Residue replacements in a minibinder against a carboxyltransferase domain

The target was a carboxyltransferase domain-containing protein from Alphaproteobacteria.

Target sequence: MDIRVLTLGDSAFTIEFPKLKGAIGARSVRALRSCIEQEIDEGRLSGVFDIISASRSLTVCLNPDVANYSDVVESISVLAKKPLNNEGGHKSLWVLPACYEGDLAPDLSDVARRSGLSVEDVVSIHSSAIYDIFLIGFLPGFAFMGEIDPRLQFPRRTSPRIRVPAGSVGIANEQTAVYPWESPGGWHLIARCPVPFFDSAWAQPSLLSPGGSVKFRPISAEEYDDVTADLSAGRISPQSFLTNGEES

Starting binder sequence: GKEEIRREMRELLRAIERNKDRMSFDEGLEIYMSFNEKVYLETDFDELENGELFNIYWERLIRIFRRR

The predicted pose of the binder on its target:
Amino acid sequence: MDIRVLTLGDSAFTIEFPKLKGAIGARSVRALRSCIEQEIDEGRLSGVFDIISASRSLTVCLNPDVANYSDVVESISVLAKKPLNNEGGHKSLWVLPACYEGDLAPDLSDVARRSGLSVEDVVSIHSSAIYDIFLIGFLPGFAFMGEIDPRLQFPRRTSPRIRVPAGSVGIANEQTAVYPWESPGGWHLIARCPVPFFDSAWAQPSLLSPGGSVKFRPISAEEYDDVTADLSAGRISPQSFLTNGEES
Amino acid sequence: GKEEIRREMRELLRAIERNKDRMSFDEGLEIYMSFNEKVYLETDFDELENGELFNIYWERLIRIFRRR
């Protein structure tokens, strides 16, 4: 594994994976973080008080009263150079409602046409898969998920929309995501999800986190309206779409 | 390019951190979102490229307002 180590004063350093990108980079960082946490739990590494993950890098913050800086750098560098298993268990599964109908899915017919599939097949393929969340970025609460079925993999639009509606479920290349905010965007919009993904008042402001999983549940336009109303009224919470991490 | 944007992000985060006692998380978030939208509209970066670029700064923004 090709890595770069960047010193940050006397008490922190960053491990970078400069040649990895996208989901592979993010999964490699998560795998390294898990290895470091296991070394801490098993008592082979001490004095680490924080670990900050990014898309292709991991920063380790040390207590210099406890840790030998050079020894920790060496230990973690050895871990980072090994092949990393980033196929850890999916500890949380979100089942998110999504409506693939009408104006809520403005690009669905075009995606079906380009793929040579019926609309019903596109919906079935997209909604039957369980997607790994590998990165939160772009917008607050925007969770990059993958990988979608190769038959649905197309480049984003050449001209992005100026205003993608909040809740829009998009696909581009290997990824799917829900746009949490009205924003510019170039992904193909095949559904809309009524669930909010971010609130600064929540203990965890982003509903979704890397390492979790998502499956979309197709709903009718009538159910979309009902779920929207229930969420707005507080009769259900966004957290209620989590399955408690146990499979039936 | 990306290095110039990274420099601007670092400067923006330093300014937010210096002023955090005089602003809310929502205010810091609005500054972040405004800058991110500007970058998206002024560049050819797609959502994933933008997401990778901004990911570490999102993590730092949360830490400024939320203690570990």
């Amino acid at each position: 594994m090709d890595i770069r180590v960047l010193t940050l004063g006397d008490s922190a350093f960053t491990i970078e994976f400069p040649k990895l990108k996208g989901a592979i980079g993010a999964r490699s960082v998560r795998a390294l973080r898990s290895c470091i946490e296991q070394e801490i739990d098993e008592g082979r590494l001490s004095g680490v008080f924080d670990i900050i993950s990014a898309s292709r890098s991991l920063t380790v913050c040390l207590n210099p009263d406890v840790a030998n800086y050079s020894d920790v750098v060496e230990s973690i560098s050895v871990l980072a150079k090994k092949p990393l298993n980033n196929e850890g268990g999916h500890k949380s599964l979100w089942v998110l409602p999504a409506c693939y109908e009408g104006d809520l899915a403005p690009d669905l017919s075009d995606v079906a046409r380009r793929s040579g599939l019926s609309v019903e097949d596109v919906v079935s393929i997209h909604s039957s898969a369980i997607y790994d969340i590998f990165l939160i970025g772009f917008l607050p609460g925007f969770a990059f998920m993958g990988e979608i079925d190769p038959r649905l993999q197309f480049p984003r639009r050449t001209s992005p929309r100026i205003r993608v509606p909040a809740g829009s479920v998009g696909i581009a290349n290997e990824q799917t995501a829900v746009y949490p905010w009205e924003s510019p965007g170039g992904w193909h919009l095949i559904a809309r999800c009524p669930v909010p993904f971010f609130d600064s008042a929540w203990a965890q402001p982003s509903l979704l986190s890397p390492g979790g999983s998502v499956k979309f549940r197709p709903i009718s336009a009538e159910e979309y309206d009902d779920v929207t109303a229930d969420l707005s009224a507080g009769r259900i919470s966004p957290q209620s779409f989590l399955t408690n991490g146990e499979e039936s | 390019g990306k290095e110039e944007i990274r420099r601007e992000m670092r400067e923006l985060l330093r300014a937010i951190e210096r002023n955090k006692d005089r602003m809310s998380f929502d205010e810091g978030l609005e500054i972040y979102m405004s800058f991110n939208e500007k970058v998206y509209l002024e560049t050819d970066f797609d959502e994933l490229e933008n997401g990778e670029l901004f990911n570490i700064y999102w993590e730092r923004l949360i830490r400024i307002f939320r203690r570990r």

All structures and outcomes were predicted computationally, and none was tested by experiment.

The first mutant, binder asparagine 36 to alanine, was classified as strongly enhancing predicted affinity. In helix 2, Asn36 had hydrogen-bonded to the backbone of target Phe138, whereas alanine only grazed Phe138 and Leu139. A small nonpolar group may have suited this hydrophobic loop better than an amide. The mutant became the parent sequence.

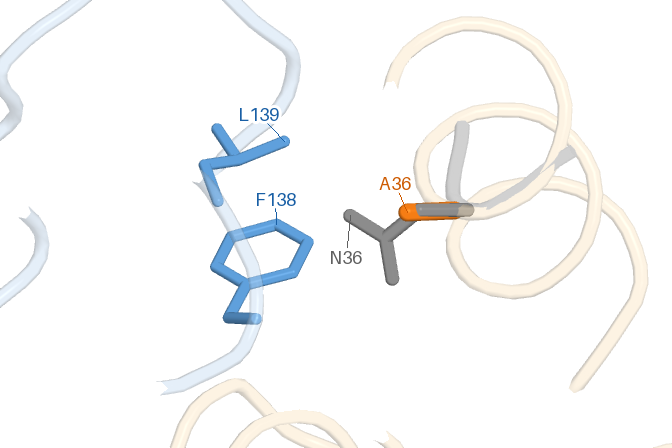
Binder asparagine 36 (gray) to alanine (orange), with target Phe138 and Leu139 (blue). Dashes in these pictures mark polar contacts in a single prediction; the discussion ignores those that don't recur across predictions.

For phenylalanine 45 to glycine with glutamate 52 to glutamine, binding was expected to be weaker than the parent's. A backbone hydrogen bond to target Arg156 shifted from Asp44 to Gly45 in the binder's loop, while position 52 stayed marginal. These contacts did not clearly explain the decline.

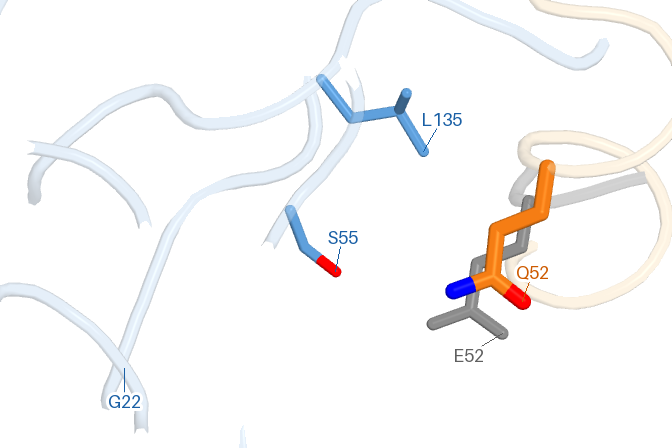
Glutamate 52 to glutamine, with target Gly22, Ser55 and Leu135.

Leucine 41 to phenylalanine with arginine 63 to proline sharply lowered predicted binding. Phe41 reached target Ile162 as well as Pro184, but position 63 lost its salt bridge to target Asp50. Proline, which lacks an amide hydrogen, may also have disturbed helix 3.

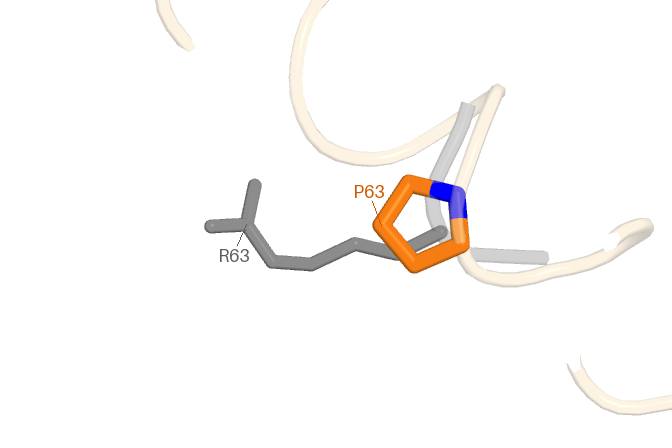
Arginine 63 to proline, with the parent superimposed on the new pose.

Phenylalanine 25 to threonine with methionine 33 to tyrosine was predicted to be affinity-reducing. The smaller Thr25 made only slight contact with target Ser200. Tyr33 hydrogen-bonded to the backbone of target Glu182, but binder positions 29 and 33 both lost target Pro140, suggesting a poor trade of nonpolar packing for a polar bond.

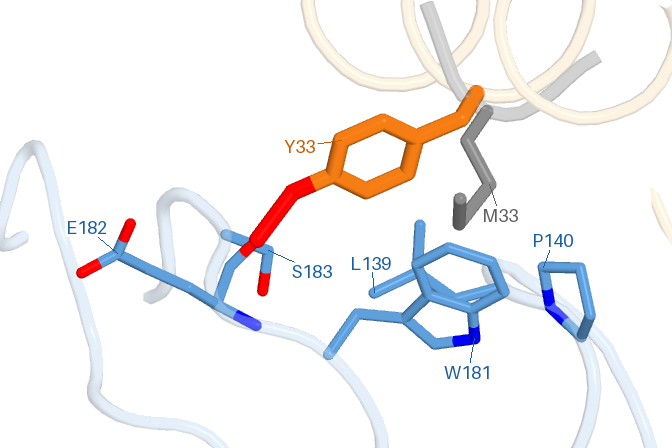
Methionine 33 to tyrosine, with target Leu139, Pro140, Trp181 and Glu182.

For leucine 29 to serine with methionine 33 to leucine, expected binding was far weaker than the parent's. The original pair had covered target Leu139, Pro140, Trp181 and Phe198. The mutant could not be placed reliably, so its contacts offered no explanation.

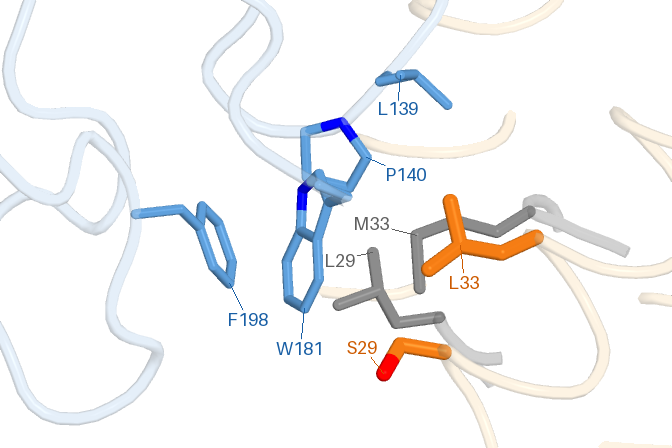
Leucine 29 to serine and methionine 33 to leucine, with target Leu139, Pro140, Trp181 and Phe198.

Aspartate 26 to glutamate with leucine 48 to valine lowered modelled binding. Glu26 preserved the hydrogen bond to target Ser200. Leu48 had rested against target Phe134 and Phe144, and the shorter valine reached only the latter, a plausible source of the loss.

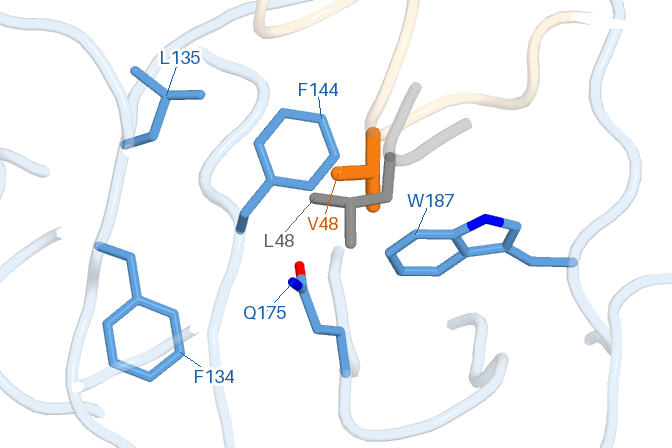
Leucine 48 to valine, with target Phe134 and Phe144.

Leucine 48 to phenylalanine with glutamate 52 to asparagine was classified as strongly reducing predicted affinity. Phe48 met additional target residues, including Leu135 and Gln175, but lost Phe134 as valine had, while Asn52 remained peripheral. Fit at position 48 may have mattered more than bulk.

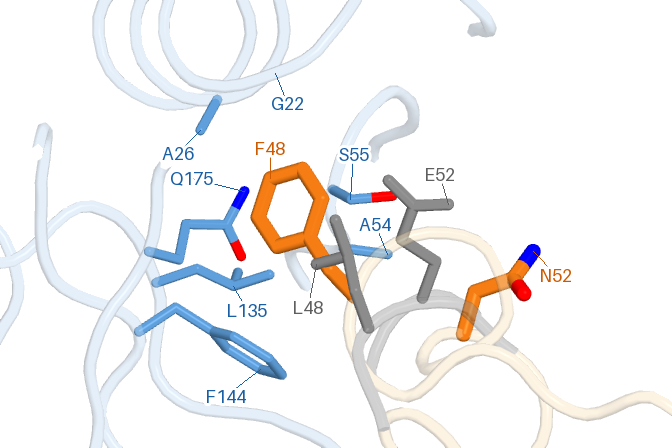
Leucine 48 to phenylalanine and glutamate 52 to asparagine, with target Ala54, Leu135, Phe144 and Gln175.

For leucine 29 to tyrosine with arginine 63 to valine, binding was expected to fall far below the parent's. Tyr29 kept target Pro140 but lost Phe198, and Val63 exchanged the salt bridge to target Asp50 for contact with Cys61. Either replacement could have been responsible.

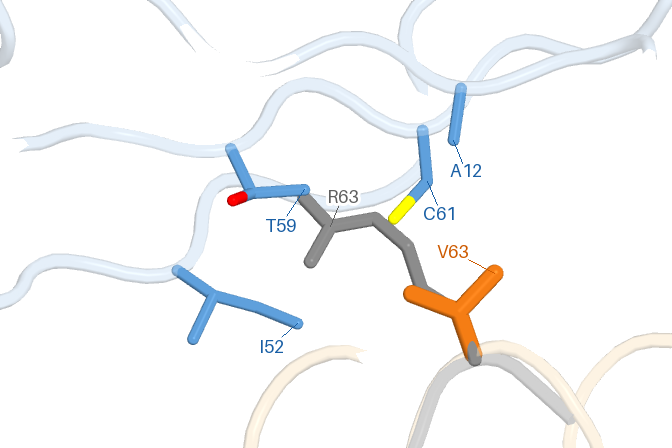
Arginine 63 to valine, with target Ile52, Thr59 and Cys61 and the parent superimposed on the new pose.

Methionine 33 to phenylalanine with arginine 66 to asparagine greatly lowered computed binding. Phe33 retained methionine's partners. Arg66 had hydrogen-bonded to the target backbone at Ser200, Trp202 and Ala203, whereas asparagine, probably too short to reach, made no lasting contact.

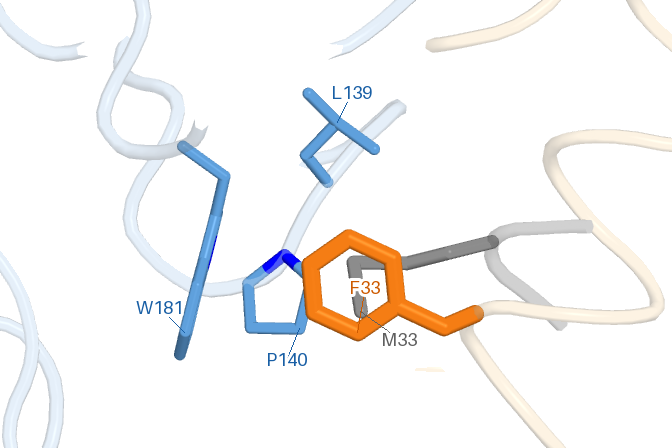
Methionine 33 to phenylalanine, with target Leu139, Pro140 and Trp181.

Phenylalanine 45 to tyrosine with asparagine 50 to valine was predicted to be affinity-neutral and was not retained. Valine lay against target Phe138 as asparagine had. Target Arg156 gained a hydrogen bond to the binder backbone at Tyr45 but lost its salt bridge with binder Glu47, changes that may have offset each other.

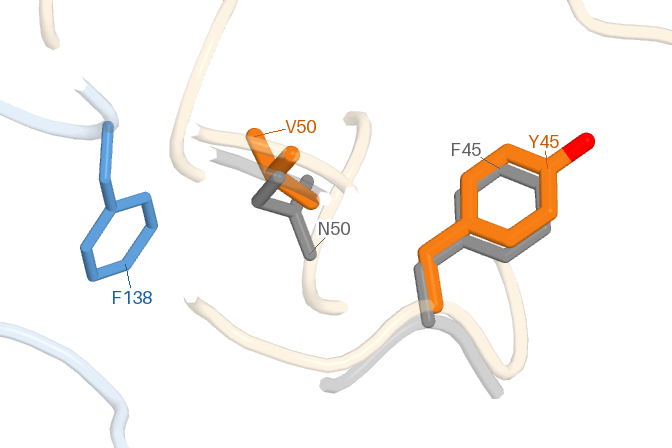
Phenylalanine 45 to tyrosine and asparagine 50 to valine, with target Phe138.

For asparagine 55 to serine, expected binding was on par with the parent sequence, which was kept. Serine gave up close contact with target Ala54 and Leu135 and a hydrogen bond to the Ile136 backbone. A new salt bridge between binder Glu52 and target Arg56 possibly compensated.

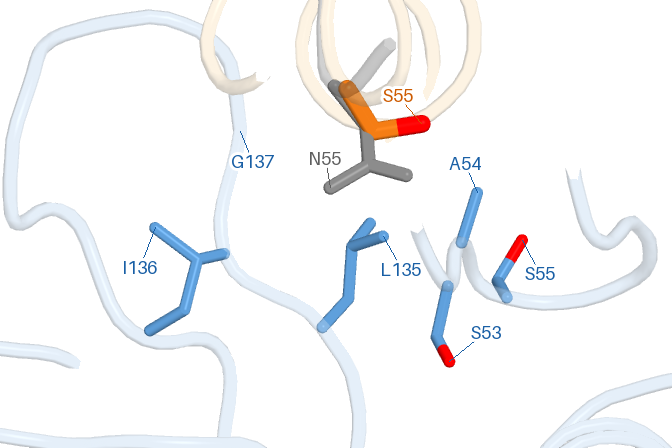
Asparagine 55 to serine, with target Ala54, Leu135 and Ile136.

Glutamate 52 to lysine held predicted binding steady and was not adopted. Glutamate had only brushed target Ser55 and Leu135, and lysine brushed Leu135 alone, which probably explained why reversing the charge mattered little.

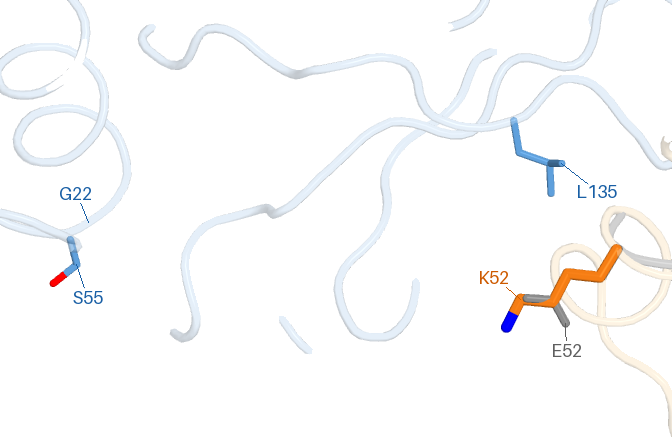
Glutamate 52 to lysine, with target Gly22, Ser55 and Leu135.

Leucine 29 to phenylalanine with glutamate 47 to methionine was classified as strongly reducing predicted affinity, and no dependable binding geometry emerged. Glu47 had formed a salt bridge with target Arg156 and hydrogen bonds to Tyr179, Trp187 and the Gly186 backbone. Methionine could not reproduce that carboxylate chemistry, although a bulkier position 29 may also have contributed.

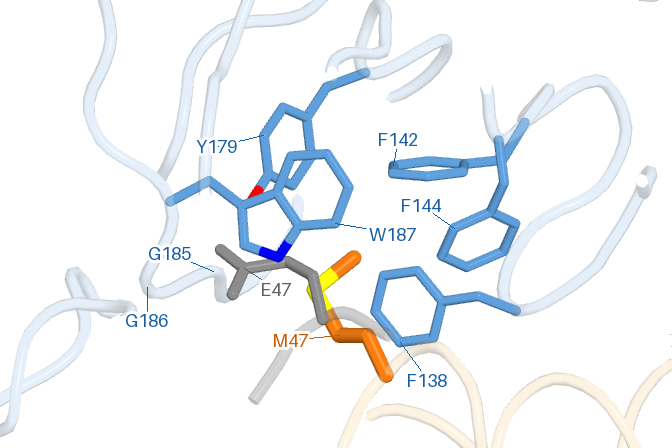
Glutamate 47 to methionine, with target Phe138, Tyr179, Gly186 and Trp187.

For phenylalanine 25 to tryptophan with tyrosine 32 to lysine, binding was expected to be much weaker than the parent's. Trp25 added contact with target Phe198 and a hydrogen bond to Ser200. However, Lys32 lost tyrosine's contact with target Pro140, and binder Trp58 shifted from target Ile136 and Phe198 toward Phe138. A charge may have been unsuitable beside this nonpolar patch.

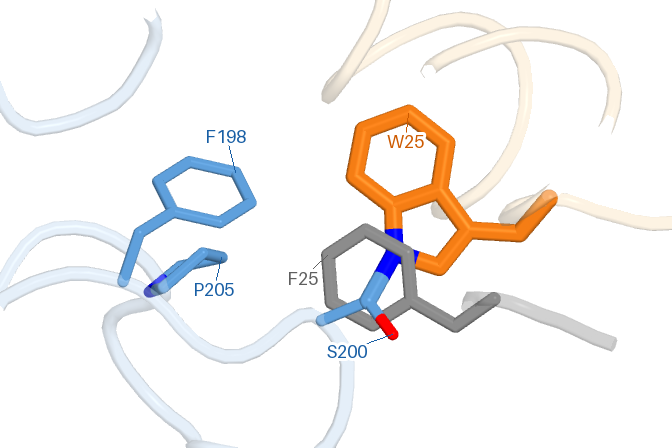
Phenylalanine 25 to tryptophan, with target Phe198, Ser200 and Pro205.

Leucine 29 to threonine with methionine 33 to isoleucine raised predicted binding, and both joined Ala36 in the parent sequence. Thr29 still met target Pro140 and Phe198, and Ile33 still met target Leu139, Pro140 and Trp181. The compact, beta-branched pair may have fitted better, but the unchanged partners left the gain unexplained.

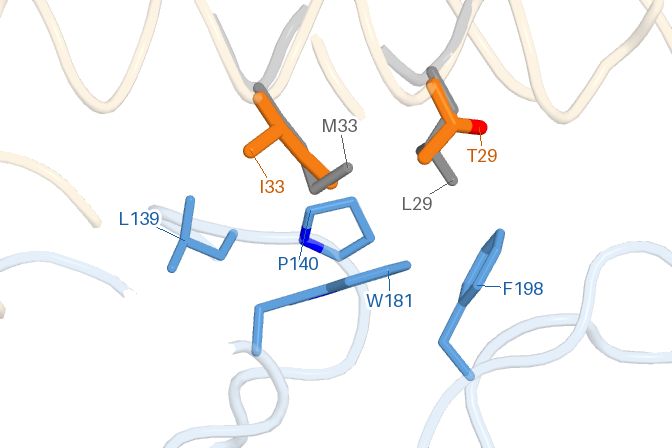
Leucine 29 to threonine and methionine 33 to isoleucine, with target Leu139, Pro140, Trp181 and Phe198.

Tryptophan 58 to leucine with arginine 66 to lysine was predicted to be affinity-enhancing and was carried forward. Leu58 kept target Pro140 and exchanged Phe198 for Ile136, while binder Phe25 picked up target Phe198. Lys66, still long and cationic, kept the bonds to the target backbone at Ser200 and Trp202, lost that to Ala203 and lay against Pro205. Nonpolar repacking may have helped, but neither replacement was tested alone.

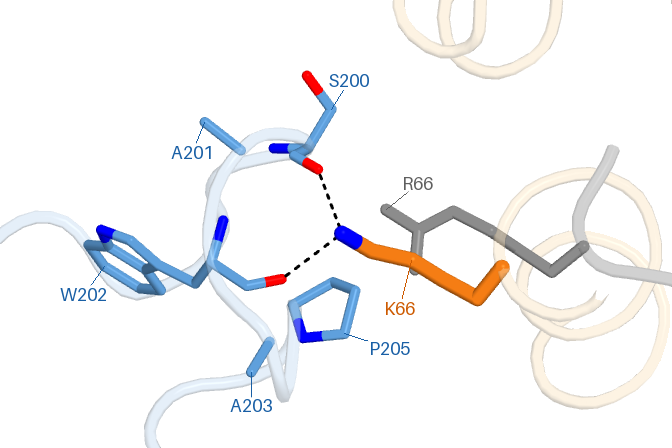
Arginine 66 to lysine, with target Ser200, Trp202, Ala203 and Pro205.

This last mutant, carrying Thr29, Ile33, Ala36, Leu58 and Lys66, was the best overall, with far stronger predicted binding than the starting design.

Final binder sequence: GKEEIRREMRELLRAIERNKDRMSFDEGTEIYISFAEKVYLETDFDELENGELFNIYLERLIRIFKRR

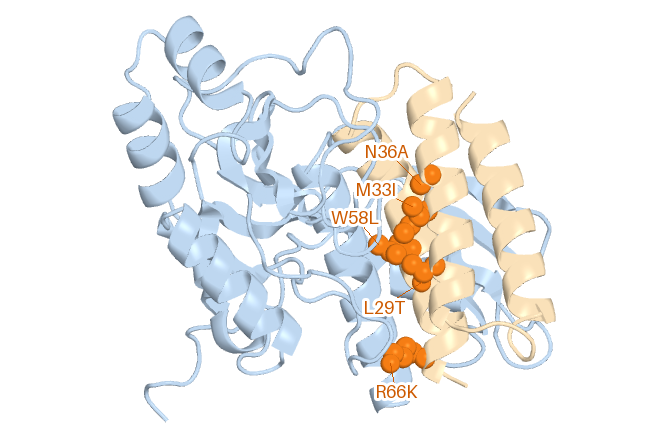
The final complex, with the target pale blue, the binder pale orange and the replaced side chains as orange spheres.

Overall, the predictions favored largely nonpolar cover for the target's Phe138 to Pro140 loop and nearby Trp181. On the binder, this meant alanine at 36, the only gain isolated to one replacement, together with compact residues at 29 and 33, tyrosine at 32 and leucine at 58. Leucine at 48 suited target Phe134 and Phe144. The favored designs also kept polar anchors: binder Tyr40 and Glu47 at target Arg156 and Gly186, and a long cationic residue at 66 for the target backbone at Ser200 and Trp202. The binder tolerated lysine at 52 and serine at 55.

The predictions disfavored binders with serine or aromatics at 29, leucine or aromatics at 33, lysine at 32, methionine at 47, valine or phenylalanine at 48, or asparagine at 66. Replacing binder Arg63 also fared poorly, although its salt bridge was absent from the final complex, where it lay near the like-charged target Arg33. Each of these cautions came from paired replacements and therefore remained tentative for any single position.